# Substitutions in a minibinder against a PemK-like, MazF-like toxin

The binder covers a mixed surface on its target, a PemK-like, MazF-like toxin of a type II toxin-antitoxin system. The site runs from the largely hydrophobic C-terminal helix and tail, across neighbouring strands, to an acidic loop.

Target sequence: MKKGDIVLVAFPFSDGPVKKLRPAVVLVSEDGYGDVCLSFVTSRLQRRSEFCIVLQTTAKSGLKAPSMVQLNKIVTLHRDHIQGQIGTVGMAEIQSIDAMLLEMFQL

Starting binder, 72 residues: MDEELKKLLKKLAKRAKKMTKQELALILYVIIERFPDDEEAKKIIEKAESEGEDIFEHADKLLKEFEKAIKQ

Structure prediction before any mutation:
């Protein structure tokens, strides 16, 4: 698991046996600690904010619909929440993500 | 240490008070990855990881180690 991987994250809902899987882009992954920093992917493009990056629907990404990653919404989770990998973003998308992250903090 | 790296780390230190631990750790890694040839920076990261510290919880300590290296 590495930066740019698109993974499925399990979030159990209260009172329900059904776990909902959400796609997310890995931003940081540390060996030996088990924690992963990631940002969720959505196909609901009407929720676009200024810190969103549109992701390509390619064979490498595994995405089935036009999607975006929301960089203003970052979560750190233990890797046990990750149920699998569906693909990776491209190098240009990684560069756009990094540039947006630096811009968010005026660096 | 690379001069552009030093400049970015100093700017990050000024902004760190307004950032979450997760944001600080993420941005610190983004900055470091832009300077893959800086061996001093790599050693600072590797030392923190080898000591078993969760850098997402202790990113402020890691940034302080970078600041110490800059003063030298």
């Amino acid at each position: 698991m590495k930066k740019g991987d698109i993974v499925l994250v399990a979030f159990p809902f209260s009172d329900g046996p059904v776990k909902k899987l959400r796609p997310a882009v890995v931003l940081v992954s540390e060996d030996g600690y088990g924690d992963v920093c990631l940002s969720f992917v959505t196909s609901r493009l009407q929720r676009r904010s200024e810190f969103c990056i549109v992701l390509q629907t390619t064979a490498k990404s595994g995405l089935k619909a036009p999607s975006m990653v929301q960089l203003n919404k970052i979560v750190t989770l233990h890797r046990d929440h990750i149920q699998g990998q569906i693909g990776t973003v491209g190098m240009a998308e990684i560069q756009s993500i990094d540039a947006m992250l630096l811009e968010m903090f005026q660096l | 240490m690379d001069e552009e790296l030093k400049k970015l780390l100093k700017k990050l230190a000024k902004r760190a008070k307004k950032m979450t631990k997760q944001e600080l750790a993420l941005i610190l890694y983004v900055i470091i990855e832009r300077f893959p040839d800086d061996e001093e920076a790599k050693k600072i990261i590797e030392k923190a990881e080898s000591e078993g510290e969760d850098i997402f919880e202790h990113a402020d300590k890691l940034l302080k180690e970078f600041e110490k290296a800059i003063k030298q």

Binder helix 1 lies against the target's tail, around Q106 and L107. Helix 2 crosses target L101, L102 and F105 and the strand residues L27, V28 and I74. Helix 4 and the loop before it face target E30, Y33 and D35.

All structures and binding outcomes here come from computation, not from measurement. Each variant is made from, and compared with, the working design, meaning the best design so far.

## Variant 1: E57->R

Binder E57, in helix 4, has no steady contact with the target. With arginine there, the design is a better predicted binder, and the substitution is kept.

R57 rests against target Y33 and forms a salt bridge with D35. Turning a negative charge positive beside an acidic surface probably accounts for the gain, which comes despite lost hydrogen bonds from binder R15 to target Q106 and from the binder E53 backbone to target Y33.

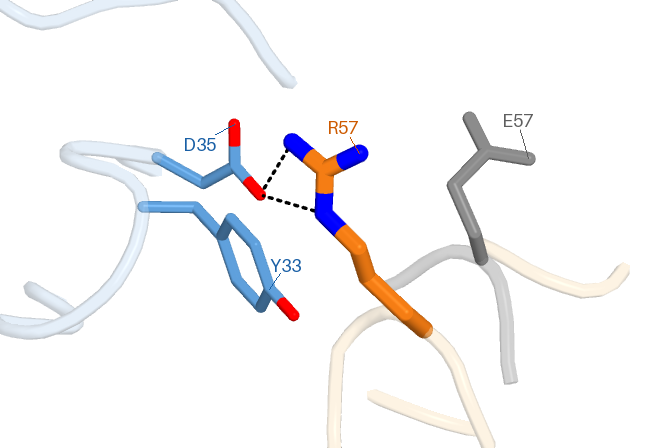
E57->R beside target Y33 and D35, with the old side chain in gray, the new one in orange and target residues in blue. Only one of the repeated predictions is pictured each time, with dashes for its possible hydrogen bonds; the description keeps to bonds found in a majority of the models.

## Variant 2: D54->T

In the loop before helix 4, binder D54 touches target Y33 and sits near the like charge of E30. Threonine makes a better predicted binder and joins the working design.

T54 keeps the Y33 contact and both touches and hydrogen-bonds to target E30. The backbones of binder I55 and F56 also bond to E30, and binder Y29 gains contact with it. Removing the repulsion seems to let this region settle against the acidic loop.

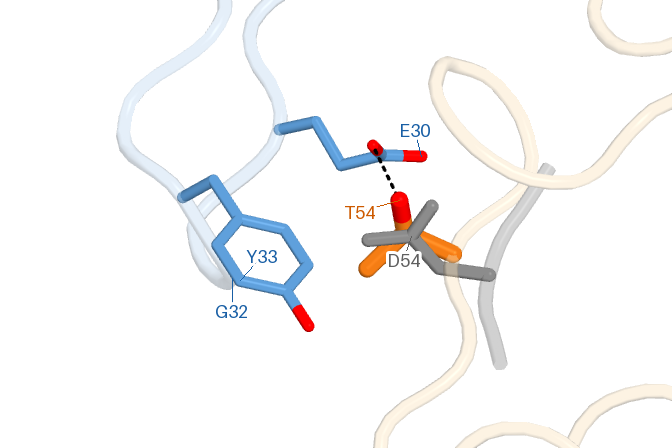
D54->T with target E30, G32 and Y33.

## Variant 3: E23->Q

Binder E23, in helix 2, lies against target F105. Predicted binding is about the same with glutamine, so E23 stays.

Q23 makes the same contact. The two side chains have similar length and shape, which suggests that the negative charge itself contributes little.

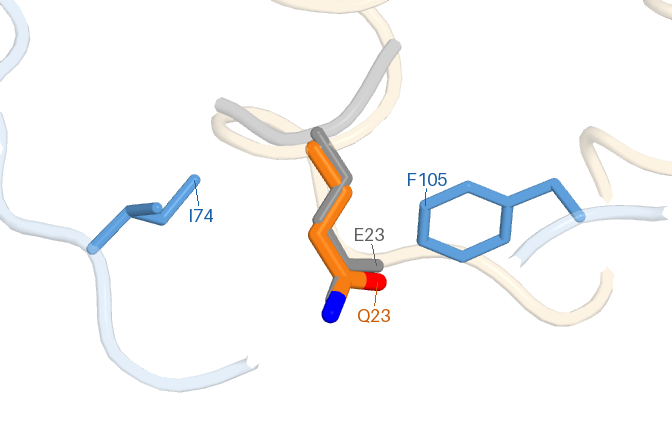
E23->Q near target I74 and F105.

## Variant 4: R34->W

Further along helix 2, binder R34 leans on target L102. The tryptophan variant is a far poorer predicted binder and is dropped.

No reliable bound arrangement emerges, so its contacts cannot be read. One possibility is that a flexible chain fits beside L102 where a broad, rigid ring does not.

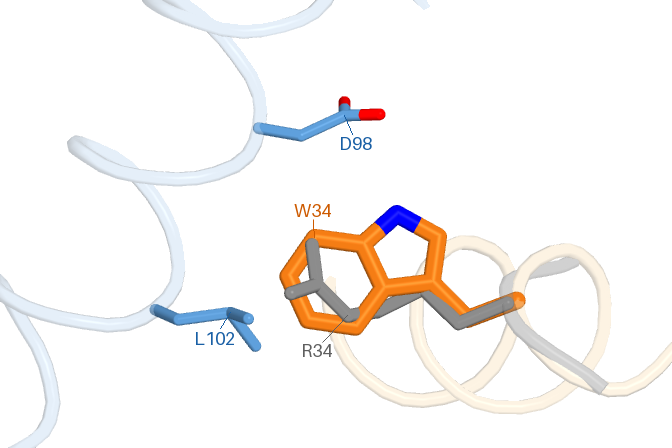
R34->W laid onto the earlier design's pose, with target D98 and L102.

## Variant 5: R15->E, I27->A and F56->L

Binder R15, in helix 1, hydrogen-bonds to target Q106 and the F105 backbone. Binder I27, in helix 2, touches target L101 and F105. Binder F56, in helix 4, covers target V28, D35 and C37 and bonds through its backbone to E30. Together the substitutions give a better predicted binder, and all three carry forward.

E15 only grazes the target, A27 retains F105, and L56 sits on V28, D35 and V36. Elsewhere, binder L12 takes over from L8 against target L107, and binder Q22 reaches target I74 and V75. Target E30 loses its contact with binder Y29 and its hydrogen bond with T54. Smaller side chains may allow a better overall fit, but no single substitution can take the credit.

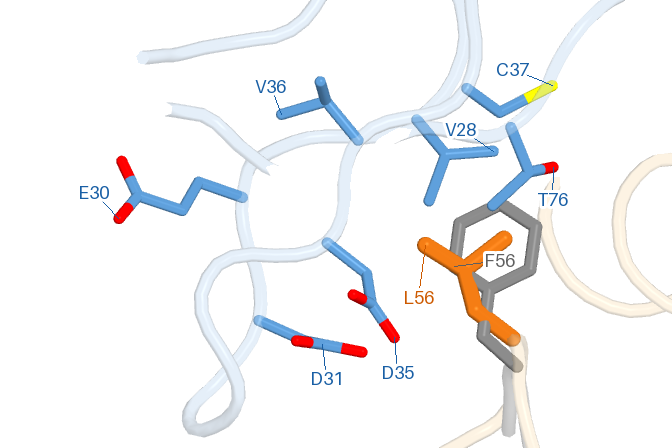
F56->L among target V28, E30, D31, D35, V36, C37 and T76.

## Variant 6: R57->D

Binder R57 touches target Y33 and pairs with D35. Aspartate leaves a much poorer predicted binder, and arginine remains.

D57 finds no lasting contact. Binder I55 picks up new contacts, but the hydrogen bonds from binder Y29 to target S29 and from binder G52 to target Y33 disappear. Both acids tried at position 57 fare worse than arginine, pointing to charge complementarity with target D35.

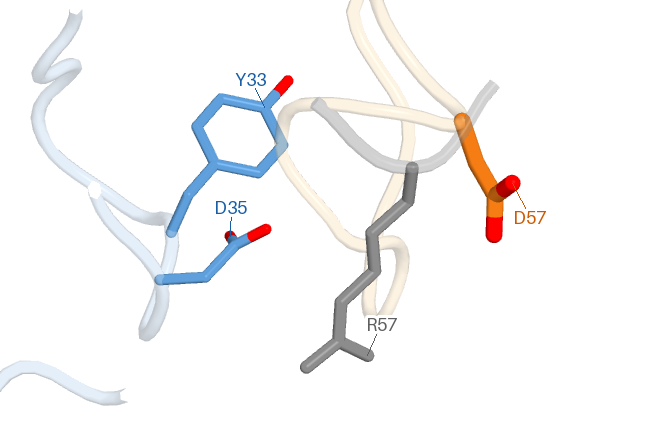
R57->D beside target Y33 and D35.

## Variant 7: Y29->L

Binder Y29, in helix 2, rests on target V28 and hydrogen-bonds to the side chain and backbone of S29. As a predicted binder, the leucine variant is far poorer, and it is set aside.

L29 still meets V28 but has no hydroxyl to offer S29. Hydrophobic contact alone appears not to replace tyrosine's combination of a ring and a polar tip.

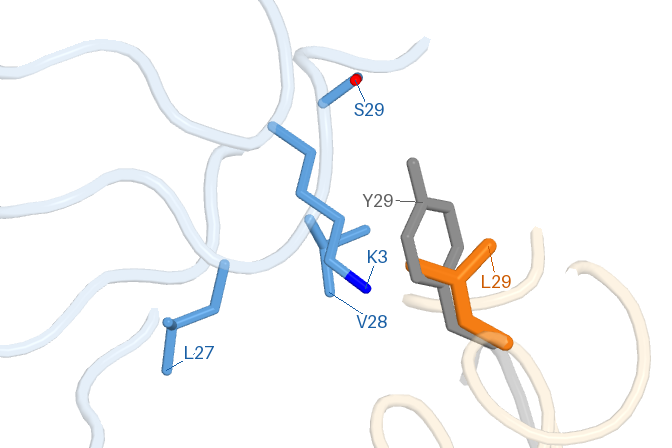
Y29->L with target K3, L27, V28 and S29.

## Variant 8: A27->L

The small binder residue A27 touches target F105. Leucine gives neither a better nor a poorer predicted binder, so the working design keeps alanine.

L27 reaches target L101, L102, F105 and L107, while binder L12 loses target L107 and binder L26 loses target F105. The larger side chain may simply redistribute contact among its neighbours.

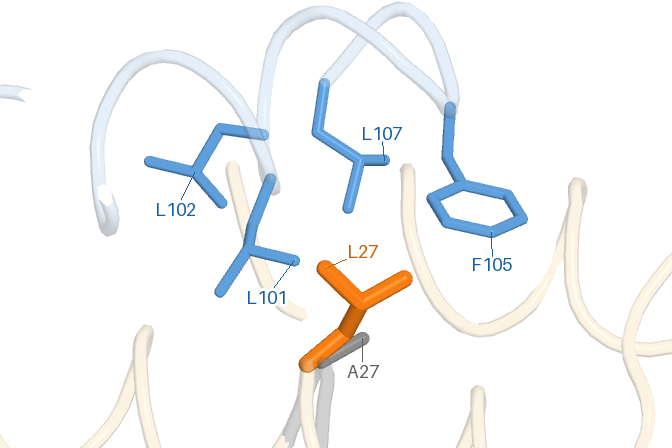
A27->L among target L101, L102, F105 and L107.

## Variant 9: K11->Y

In helix 1, binder K11 lies along the target's last residue, L107. Tyrosine produces a far poorer predicted binder and is not kept.

Y11 touches target Q106 as well as L107, but the binder shifts on the target. Binder L12 loses L107, and binder Q22 loses its hydrogen bonds to target T76. Accommodating the ring seems to disturb more of the interface than the local contact repays.

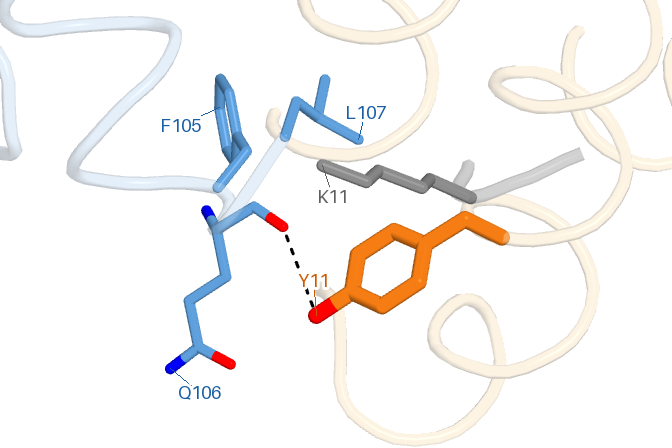
K11->Y near target F105, Q106 and L107.

## Variant 10: E15->N, A27->S and Y29->F

Binder E15 skims the target's C-terminal end, A27 touches target F105, and Y29 engages target V28 and S29. This combination is a much poorer predicted binder, and none of it carries forward.

N15 bonds to the backbones of target F105 and Q106, while S27 hardly reaches F105 or L107. F29 touches target K3 and V28 but lacks the bonds to S29. That loss echoes variant 7 and makes the missing hydroxyl a plausible cause, though the other substitutions may contribute.

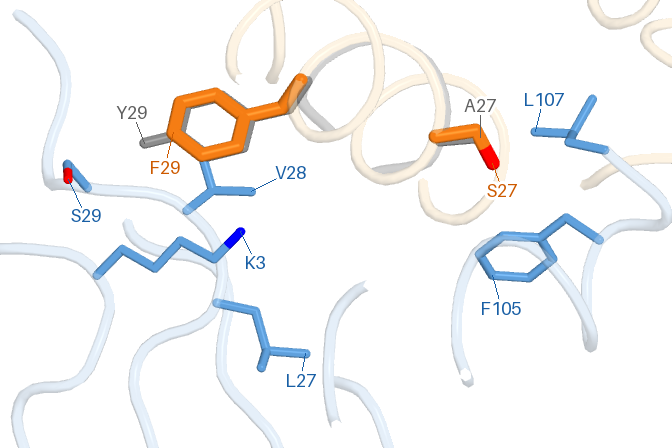
Y29->F and A27->S with target K3, L27, V28, S29, F105 and L107.

## Variant 11: E23->G

Glycine removes the side chain that binder E23 lays against target F105. The result is a poorer predicted binder, so E23 is retained.

G23 makes only glancing contact with F105. Lost packing is a likely cost, and glycine's flexibility may also weaken helix 2.

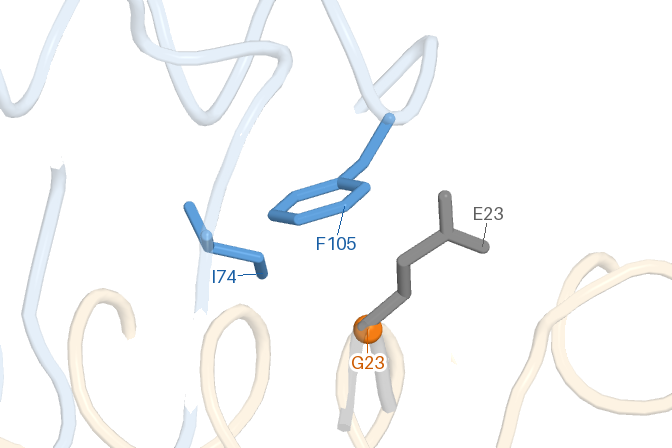
E23->G beside target I74 and F105.

## Variant 12: L8->I, E15->K and R34->M

In binder helix 1, L8 brushes target L107, and E15 brushes F105, Q106 and L107. Binder R34 rests on target L102. The variant is a comparable predicted binder, leaving the working design unchanged.

I8 remains marginal, K15 touches target Q106 and L107 and hydrogen-bonds to Q106, and M34 keeps the L102 contact. Position 34 may need a flexible chain more than a charge, although opposing effects could cancel in this combination.

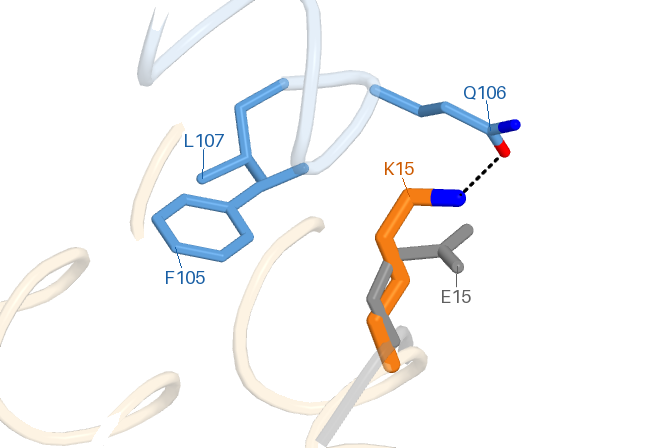
E15->K with target F105, Q106 and L107.

## Variant 13: E23->D

Aspartate keeps the charge of binder E23, which touches target F105, but is one methylene shorter. It makes a far poorer predicted binder and is discarded.

The binder can no longer be placed with confidence, so contacts do not explain the result. Lost reach alone seems insufficient, since glycine costs less. Aspartate may hold its charge awkwardly close to the hydrophobic surface, and it also suits helices less well than glutamate.

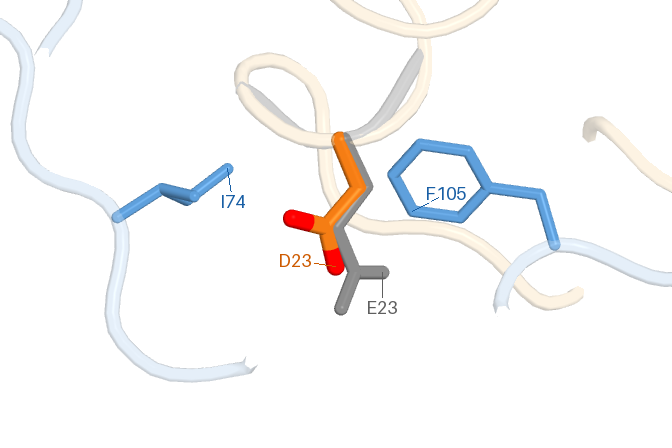
E23->D superimposed on the earlier design's pose, near target I74 and F105.

## Variant 14: A27->F, Y29->S and L56->V

Binder A27 meets target F105, Y29 engages target V28 and S29, and L56 covers target V28, D35 and V36. Changing all three yields a much poorer predicted binder, and the working design stands.

The modelled placement is too uncertain to assign contacts. Crowding at position 27, loss of the ring at 29 and shorter reach at 56 are all plausible causes, and they cannot be separated here.

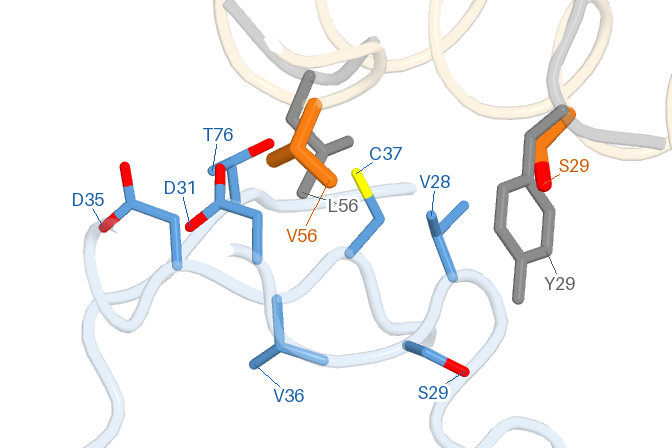
L56->V and Y29->S with target V28, S29, D31, D35, V36, C37 and T76.

## Variant 15: L56->D

Binder L56 sits against the target's strand residues V28, D35 and V36. With aspartate, the design is a far poorer predicted binder, so leucine stays.

No dependable complex is predicted. The substitution probably removes hydrophobic packing while also bringing a negative charge close to target D35.

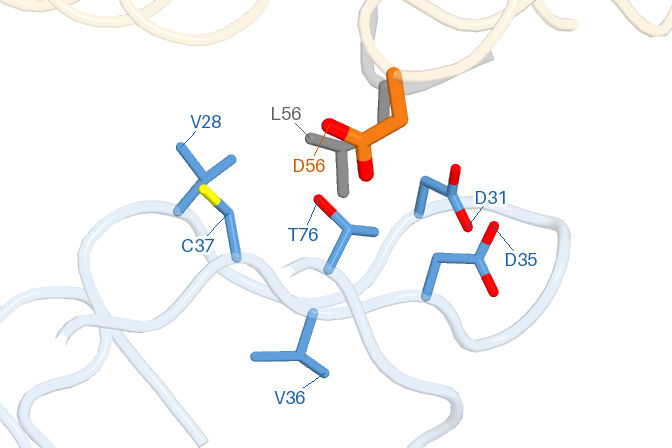
L56->D among target V28, D31, D35, V36, C37 and T76.

## Variant 16: E23->D, L26->F and L56->E

Binder L26, in helix 2, nestles among target L27, C37, I74, L101 and F105. Binder E23 touches target F105, and L56 covers target V28, D35 and V36. The combined variant is a far poorer predicted binder and is not adopted.

Its position on the target is unresolved. E23->D is very costly alone, and E56 probably shares the drawback of D56, so the effect of F26 remains unknown.

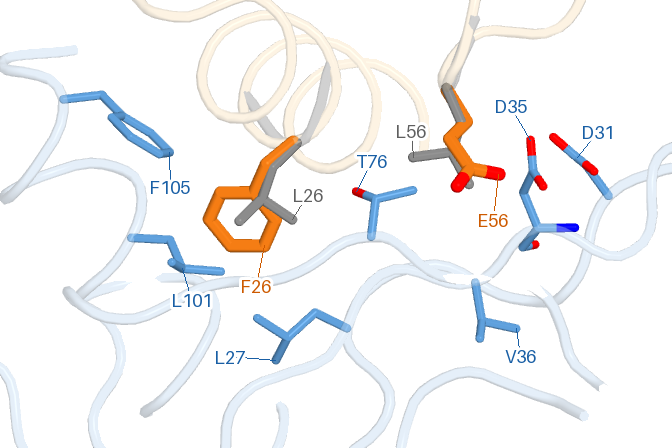
L26->F and L56->E laid onto the earlier design's pose, with target L27, D31, D35, V36, T76, L101 and F105.

## Variant 17: I31->L

Binder I31, in helix 2, contacts target L107. Leucine leaves predicted binding essentially unchanged, and isoleucine stays.

L31 touches the same residue, suggesting that either branching pattern supplies adequate hydrophobic surface.

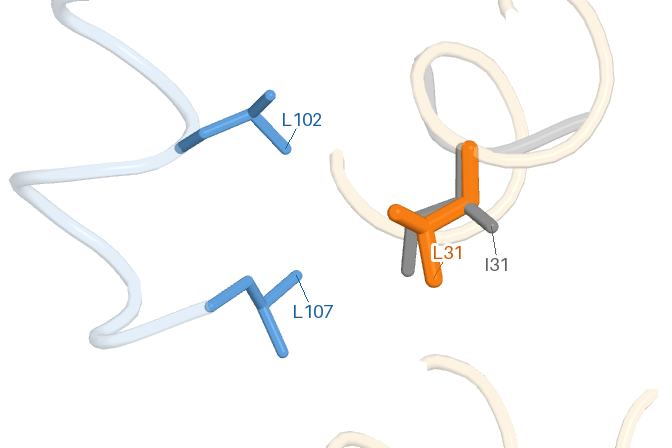
I31->L beside target L102 and L107.

## The final design

The best design overall is variant 5, which carries R15->E, I27->A, D54->T, F56->L and E57->R. It is a far better predicted binder than the starting design, and its interface is modelled with confidence.

Final sequence: MDEELKKLLKKLAKEAKKMTKQELALALYVIIERFPDDEEAKKIIEKAESEGETILRHADKLLKEFEKAIKQ

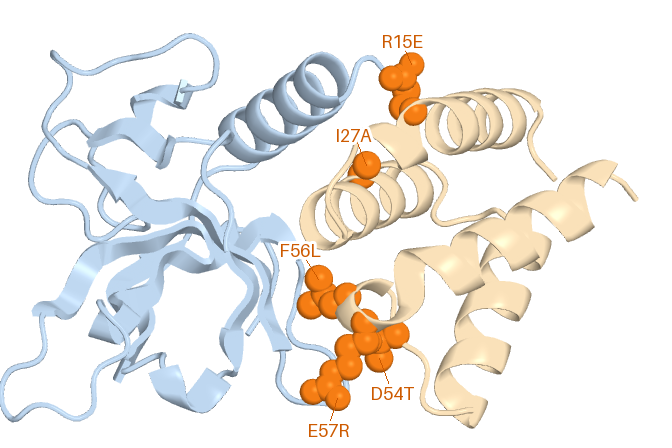
The whole final complex, with the target in pale blue, the binder in pale orange and side chains that differ from the start as orange spheres.

## What this target wants from a binder

Around the target's acidic loop, the predictions favor arginine at binder position 57, paired with target D35, and a neutral polar residue at 54. In the final model, binder T54 hydrogen-bonds to target D31 and touches Y33. Between them, position 56 calls for a hydrophobic side chain such as leucine against target V28 and V36.

On binder helix 2, the predictions favor tyrosine at 29, reaching target V28 and S29, and glutamate or glutamine at 23 against target F105. Position 27 accepts alanine or leucine, 31 accepts isoleucine or leucine, and 34 appears to suit a long, flexible chain. Binder L26 fills the hydrophobic centre and Q22 bonds to target T76, though neither is tested alone. On helix 1, K11 and L12 cover target L107, while position 15 seems more permissive.

The predictions argue against acids at binder positions 54, 56 and 57, aspartate or glycine at 23, loss of the tyrosine at 29, and the bulky aromatics tried at 11 and 34. Overall they favor matching the local charge and preserving the fit of the whole interface over enlarging a side chain to gain contacts.